# Side-chain replacements in a minibinder against the Holliday junction resolvase RecU

The target is a viral Holliday junction resolvase, RecU, with the sequence: MANGKATEFKTSQLLRSFYRLNITIQRLPDKYDTGKFEDVRPSDFIVIGLGGKTSFVECKESEKLKTSFSILSTFRKGQVQGMRLAEKLNIPYYVVFNFLSTNQMFLVPSKEILNCLDSGKKSIPFKTIEQYPWTTGELPNL

The starting minibinder has the sequence: SEEQEELDEQGQELLNVALDIINNAYEKKRIEHVRKPVFDLFEIAKQMFPDSEKVKEYVKDLEDKYERRKEALKQ

Here is the predicted structure of the unmutated complex.
Amino acid sequence: MANGKATEFKTSQLLRSFYRLNITIQRLPDKYDTGKFEDVRPSDFIVIGLGGKTSFVECKESEKLKTSFSILSTFRKGQVQGMRLAEKLNIPYYVVFNFLSTNQMFLVPSKEILNCLDSGKKSIPFKTIEQYPWTTGELPNL
Amino acid sequence: SEEQEELDEQGQELLNVALDIINNAYEKKRIEHVRKPVFDLFEIAKQMFPDSEKVKEYVKDLEDKYERRKEALKQ
């Protein structure tokens, strides 16, 4: 599973379609990977709703469905660190999973990723991801 | 070192996001609603880049900028 600019674009469009002008979507700068230094940014976006309600949003895409997805190959260390810092600071962190072959998107709370890691698992099951279908662009905390 | 310069740059780029949020809110004449996300970014930056003195310095500069912008809007 990889970071895709098309999925970042679809995610931002879906959020804007739901919230209209009541949302600020700020893209966090990425660094292209030259093999020299690891990108440590926490997520693709910081999203600010009415009242300053804040969320982190990370976008992942895959061509096809699988029964599970490796967490350490899907997420960089900075993203896992970002999920843990967000939990510590009580900031919601969501992962958008976009499956291109089925045109399905899912909005998975980062707690599901962290629960897998904390229980000693190295993968997140698709059965967990599929519980979070995302069609409208609504974020639960907004 | 080259590695330290890279870490400094990544931290500064993260903090430039906070600066953009401050400036955009200031232009719209409403800055209080972004205090939480901005200060959360400051804390995240400090914790992700604990060995970067440039990040610590930039956080202080941006905290001051936020407060000056907030004070200016009370006028």

All structures here are modelled, and every effect on binding is a prediction drawn from them, not a measurement.

## Glu3Asp and Leu14Ile

The starting design is the first baseline. In its first helix, Glu3 rests against the target's Phe37, while Leu14 grazes the target's Leu28 and Pro42. With both replaced, the predicted hold on the target is neither firmer nor looser.

Asp3 has no lasting contact, and Ile14 grazes only Pro42. Binder Glu6 loses its salt bridge to the target's Lys31, which binder Glu13 now touches. The lost contacts seem dispensable, and the baseline stands.

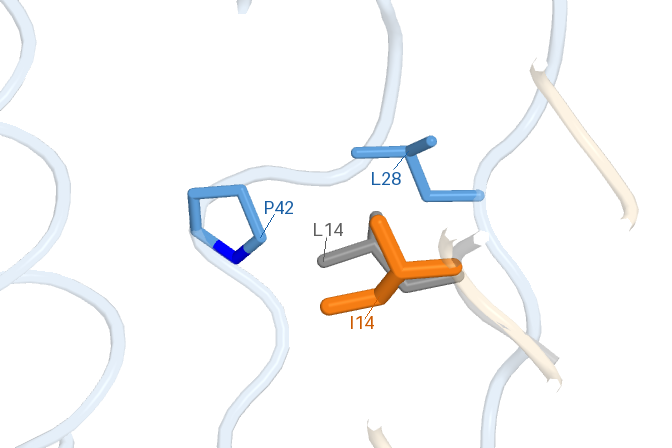
Leu14Ile beside the target's Leu28 and Pro42, with the old side chain gray, the new one orange and target residues blue. These views use one predicted model apiece and draw its polar contacts as dashes; the discussion ignores those that don't recur across predictions.

## His33Phe and Ile44Phe

In the binder's second helix, His33 skims the target's Gly51 and Gly52, and Ile44 lies against its Phe56 and Leu89. Evaluated computationally, this candidate looks like a better binder, and it becomes the baseline.

Phe33 skims the same glycines. Phe44 keeps both earlier partners and adds the target's Pro42, Gly82, Leu85 and Ala86, although binder Pro37 and Asp40 lose some packing. The larger ring plausibly fills this hydrophobic pocket better, but the two replacements arrive together and neither can take sole credit.

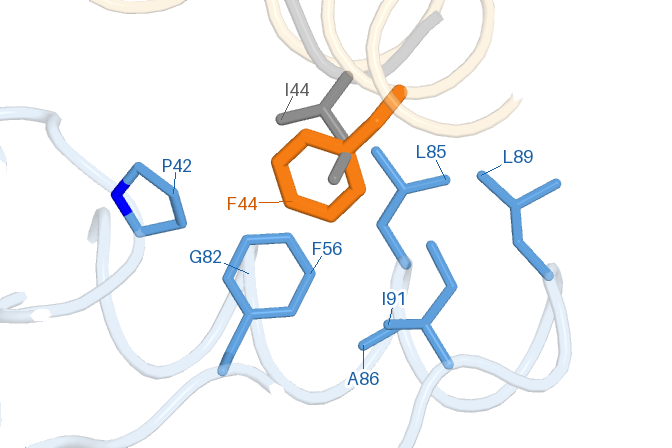
Ile44Phe among the target's Pro42, Phe56, Gly82, Leu85, Ala86 and Leu89.

## Val17Tyr and Ile21Val

On the first helix, binder Val17 meets the target's Gln26, Leu28 and Ile46, and binder Ile21 meets its Ile48. Carrying both replacements, the modelled complex appears far less stable than the baseline.

Tyr17 exchanges Leu28 for Ile48, which the shorter Val21 hardly reaches. A bulky ring may fit poorly against these target strands, or the trimmed side chain may leave a gap. The pair does not separate these explanations, and both replacements are dropped.

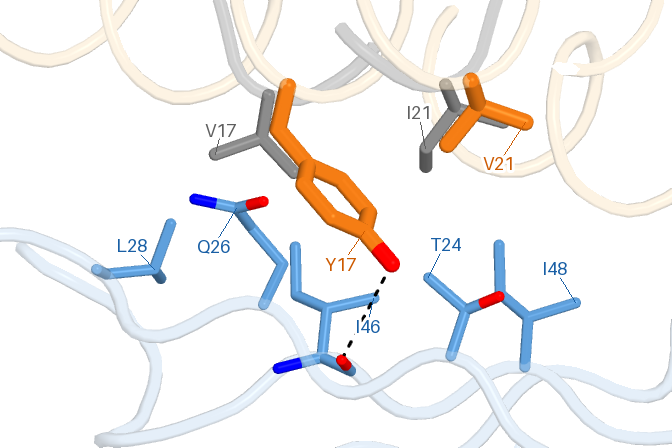
Val17Tyr and Ile21Val facing the target's Gln26, Leu28, Ile46 and Ile48.

## Met48Glu

Binder Met48, late in the second helix, lies along a target helix at Gly78, Gln81, Gly82 and Leu85. Met48Glu seems to diminish predicted affinity.

Glu48 only brushes the target's Val40, Gln81 and Leu85, and binder Gln10 loses its hydrogen bonds to the backbone of the target's Glu38 and Val40. Glycines leave a shallow surface that methionine can cover, whereas a carboxylate probably prefers to remain in water. Met48 is retained.

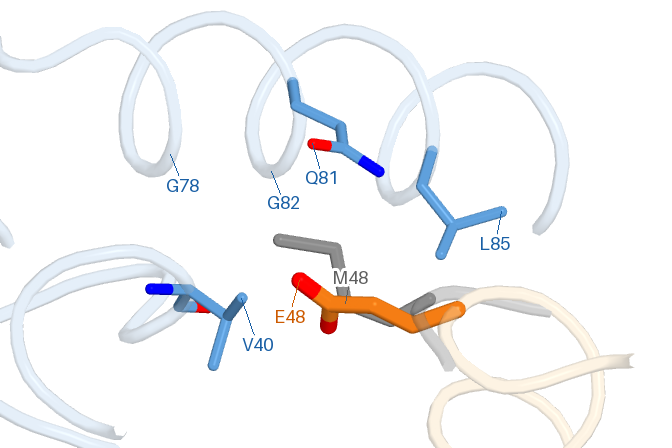
Met48Glu near the target's Val40, Gly78, Gln81, Gly82 and Leu85.

## Leu41Ile and Phe44Ile

Binder Leu41 contacts the target's Ile46 and Phe56, next to the pocket holding binder Phe44. Compared with the baseline, this candidate is predicted to have reduced affinity.

Ile41 keeps only Ile46. Ile44 retains the target's Phe56, Leu85 and Leu89 but gives up Pro42, Gly82 and Ala86. This fits a pocket that favors a ring, although the altered branching at position 41 may also contribute. Neither replacement is kept.

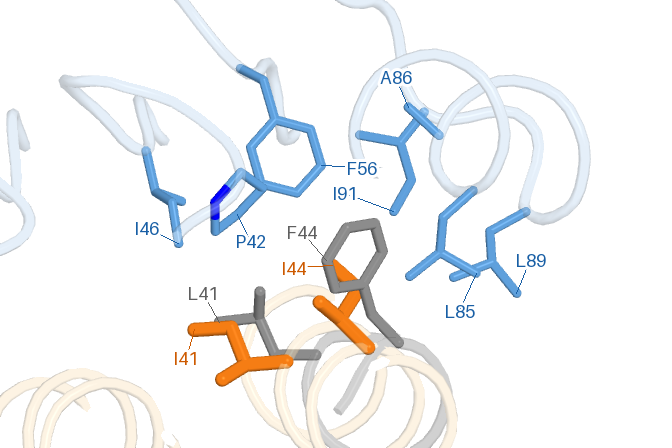
Leu41Ile and Phe44Ile with the target's Pro42, Ile46, Phe56, Leu85 and Leu89.

## Asp40Phe

Binder Asp40 sits one helical turn before Phe44, in marginal contact with the target's Leu89 and Ile91. Judged against the baseline, the variant's predicted hold is far firmer, and Asp40Phe is carried forward.

The binder shifts on the target. Phe40 now occupies the pocket of Pro42, Phe56, Gly82, Leu85, Ala86 and Leu89, and also reaches Ile91. Binder Phe44 moves along to the target's Val40, Arg41, Gly78 and Gln81, while still touching Pro42, Gly82 and Leu85. Removing a charge from a nonpolar surface and seating two rings there probably outweighs the loss of binder Gln10's hydrogen bonds to the target backbone.

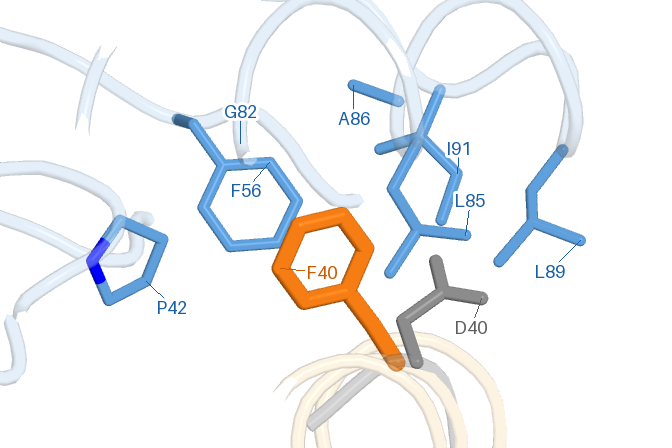
Asp40Phe, with the old binder laid onto the new pose, among the target's Pro42, Phe56, Leu85, Leu89 and Ile91.

## Gln12Ile and Asp51Asn

Neither binder Gln12, in the first helix, nor binder Asp51, in a loop, has a persistent target contact. In silico, replacing them looks inconsequential for binding.

The new residues also stay clear of the target, which likely explains the indifference. The baseline is unchanged.

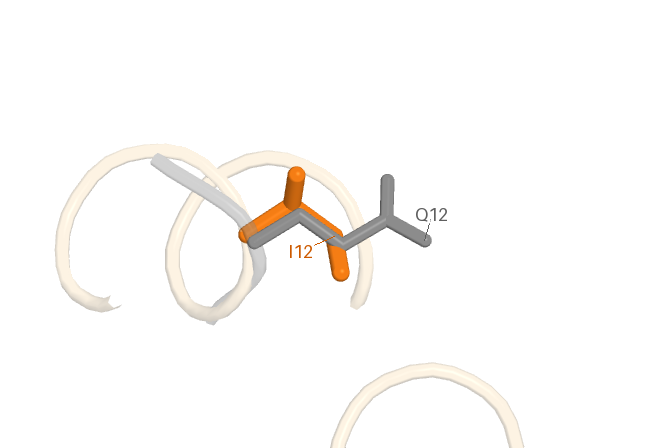
Gln12Ile, with no target residue close enough to draw.

## Lys36Ala

Binder Lys36, in the second helix, lightly touches the target's Thr54 and Ile91. With Lys36Ala, the modelled complex appears about as stable as the baseline.

Alanine keeps the same faint contacts, suggesting that lysine's length and charge add little. The replacement is not adopted.

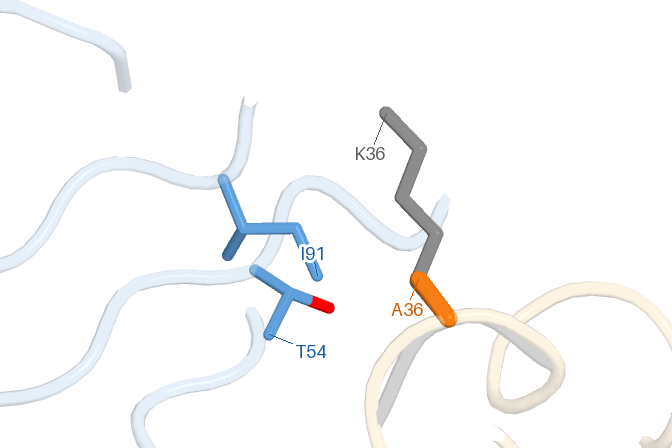
Lys36Ala beside the target's Thr54 and Ile91.

## Glu13Asp

Binder Glu13, in the first helix, has no regular partner on the target. Glu13Asp seems to leave predicted affinity intact.

Asp13 preserves the charge and likewise finds no partner. Elsewhere, binder Arg30 gains a hydrogen bond to the target's Thr24 and binder Phe40 loses its contact with Leu89, without evident net effect. The baseline keeps Glu13.

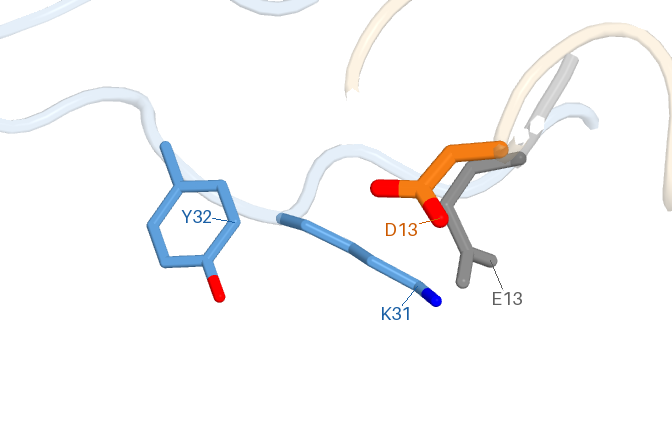
Glu13Asp near the target's Lys31 and Tyr32.

## Gln47Glu

Binder Gln47, on the second helix, brushes the target's Gln81 and Leu85. Gln47Glu is predicted to preserve the baseline's affinity, and is not taken up.

Glu47 makes the same glancing contacts. Unlike its neighbor at position 48, it probably stays exposed enough for its charge to remain hydrated.

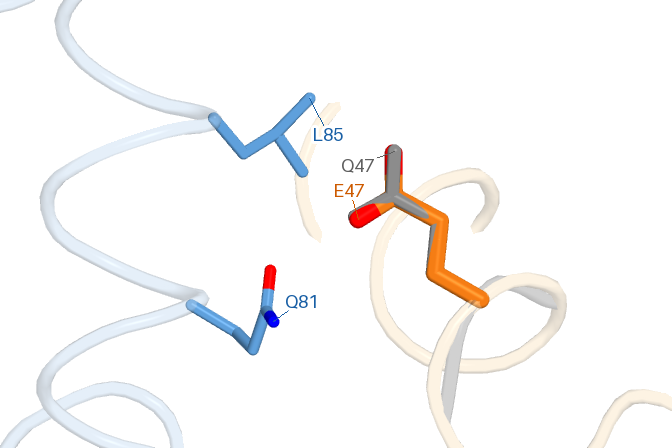
Gln47Glu beside the target's Gln81 and Leu85.

## Pro37Ala

Binder Pro37, in the second helix, rests on the target's Ile48 and Thr54. Against the baseline, the alanine variant's computed hold is essentially unchanged.

Ala37 only skims these residues and Ile46, but binder Val34 now meets Ile48 and binder Lys36 meets Thr54. These neighbors may compensate for the lost packing. Pro37 stays.

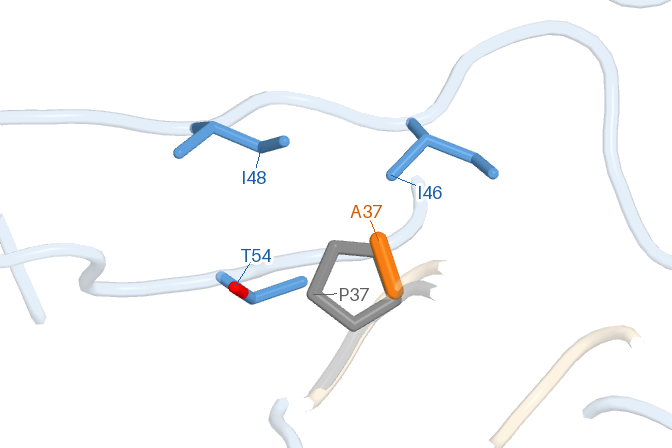
Pro37Ala facing the target's Ile46, Ile48 and Thr54.

## Phe39Val

Binder Phe39 adjoins Phe40 but makes no sustained contact with the target. Checked computationally, Phe39Val looks like neither an upgrade nor a downgrade, and the baseline holds.

Val39 is equally detached. Adjacent helical residues point in different directions, so this ring probably has little part in binding.

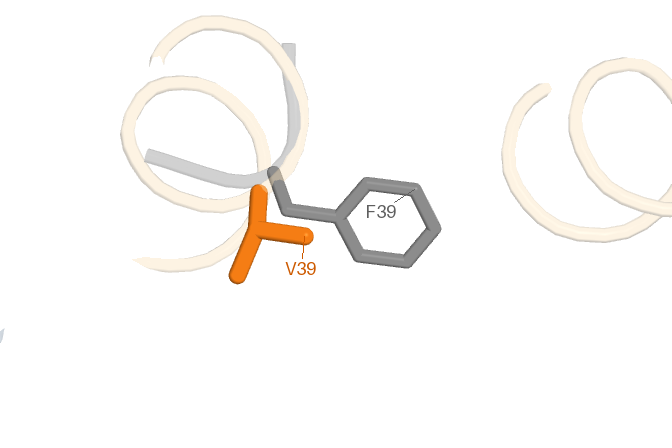
Phe39Val, with no target residue near enough to show.

## Phe40Val

Binder Phe40 spans the target's pocket from Pro42 and Phe56 to Leu89 and Ile91. Carrying Phe40Val, the modelled complex appears much less stable than the baseline.

Val40 of the binder reaches only the target's Phe56 and Ile91, and the pose shifts. Binder Glu2 gains a salt bridge to the target's Lys36 and, with Glu3, touches its Phe37, but these contacts do not make up the loss. Valine is presumably too small for the pocket, and Phe40 remains.

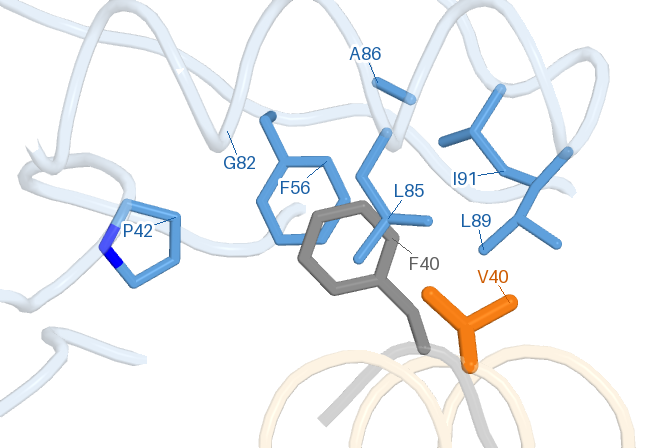
Phe40Val among the target's Pro42, Phe56, Leu85, Leu89 and Ile91.

## Leu7Glu

Binder Leu7, early in the first helix, does not consistently touch the target. Leu7Glu seems to leave computed affinity where it was.

Glu7 also forms no lasting contact, so its charge likely faces solvent. The baseline is retained.

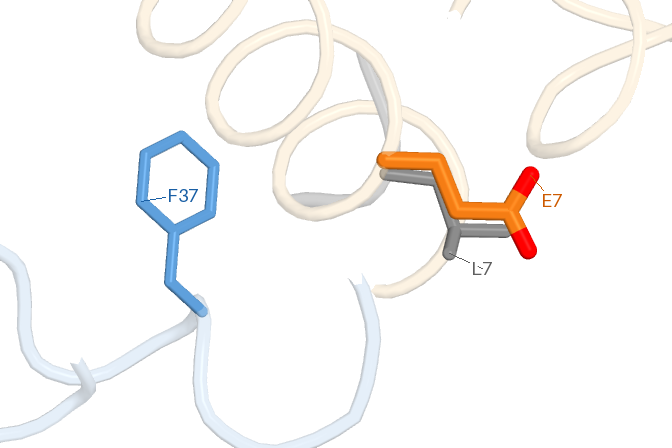
Leu7Glu near the target's Phe37.

## Glu9Lys

Binder Glu9, in the same helix, grazes the target's Tyr32. The charge reversal is predicted to maintain the baseline's affinity.

Lys9 loses that slight contact, and binder Met48 parts from the target's Gly78. Neither appears essential, and the candidate is set aside.

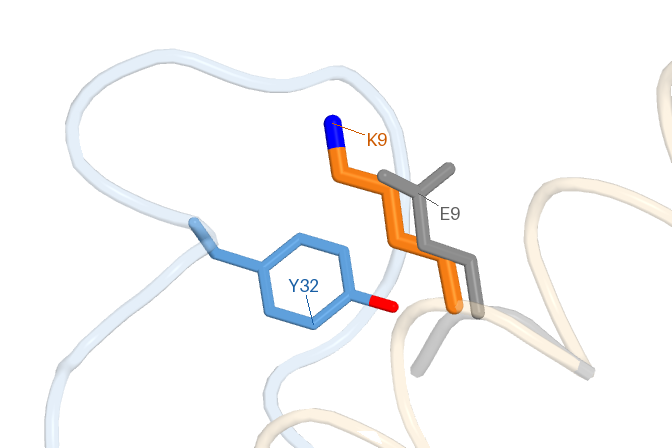
Glu9Lys near the target's Tyr32.

## Phe40Met

This candidate places a flexible nonpolar chain at binder position 40, where phenylalanine contacts the target's Phe56 and the surrounding pocket. Judged against the baseline, its predicted hold is far looser.

The pose shifts, and Met40 touches only the target's Thr54 and Ile91, at the pocket's margin. Since aspartate, valine and methionine all fare much worse than phenylalanine, hydrophobicity alone seems insufficient, and a broad, rigid ring probably matters. Phe40 is kept.

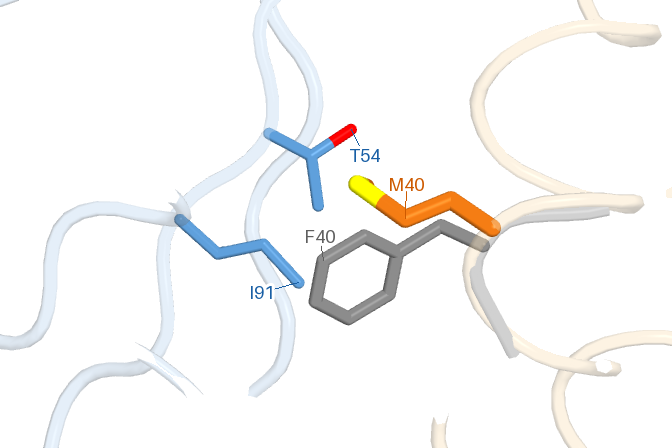
Phe40Met, with the old binder laid onto the new pose, beside the target's Thr54 and Ile91.

## Glu27Lys and Phe42Ile

Binder Glu27, in the first helix, and Phe42, in the second, both lack stable target contacts. In silico, the double replacement binds about as well as the baseline.

Neither new residue engages the target. Binder Glu2 gains a salt bridge to the target's Lys36 and binder Gln10 a hydrogen bond to its Glu38 backbone, while binder Ile21 and Met48 lose some packing. The contacts do not explain how such remote replacements cause this, and the baseline stands.

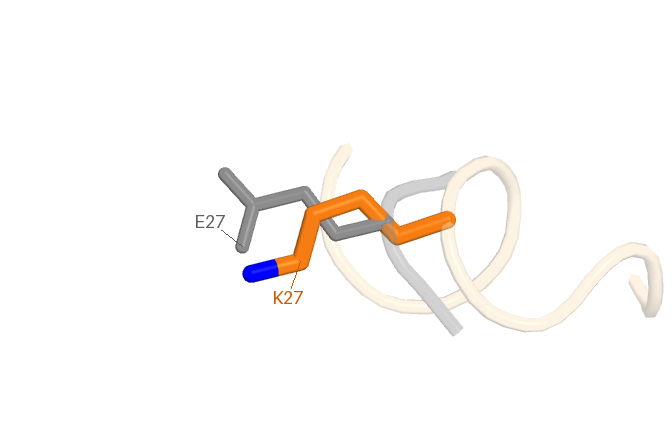
Glu27Lys, with no target residue within drawing range.

## What RecU asks of a binder

The best design carries His33Phe, Asp40Phe and Ile44Phe. Its interface is modelled with confidence, and it is predicted to bind far better than the start. Its sequence is: SEEQEELDEQGQELLNVALDIINNAYEKKRIEFVRKPVFFLFEFAKQMFPDSEKVKEYVKDLEDKYERRKEALKQ

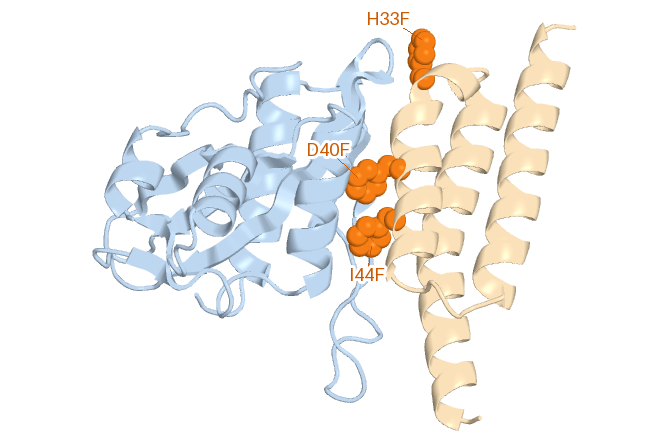
The final complex, with the target pale blue, the binder pale orange and side chains that differ from the start as orange spheres.

The predictions favor, above all, phenylalanine at binder position 40, filling the target's hydrophobic pocket around Phe56, Leu85 and Leu89. They favor a second ring at 44 and a nonpolar side chain such as methionine at 48, covering the target helix near Gly78 and Gln81. Aliphatic Val17, Ile21 and Leu41 complete the binder's packing against the target's strands, although they were varied only in paired replacements. Phe33 lies over the target's Gly51 and Gly52, but its own contribution is unresolved.

The models disfavor small, flexible or charged residues at binder position 40, an acid at 48, and the pairs Val17Tyr with Ile21Val and Leu41Ile with Phe44Ile. Peripheral positions tolerate the changes of size and charge tried, but offer no predicted gain in binding.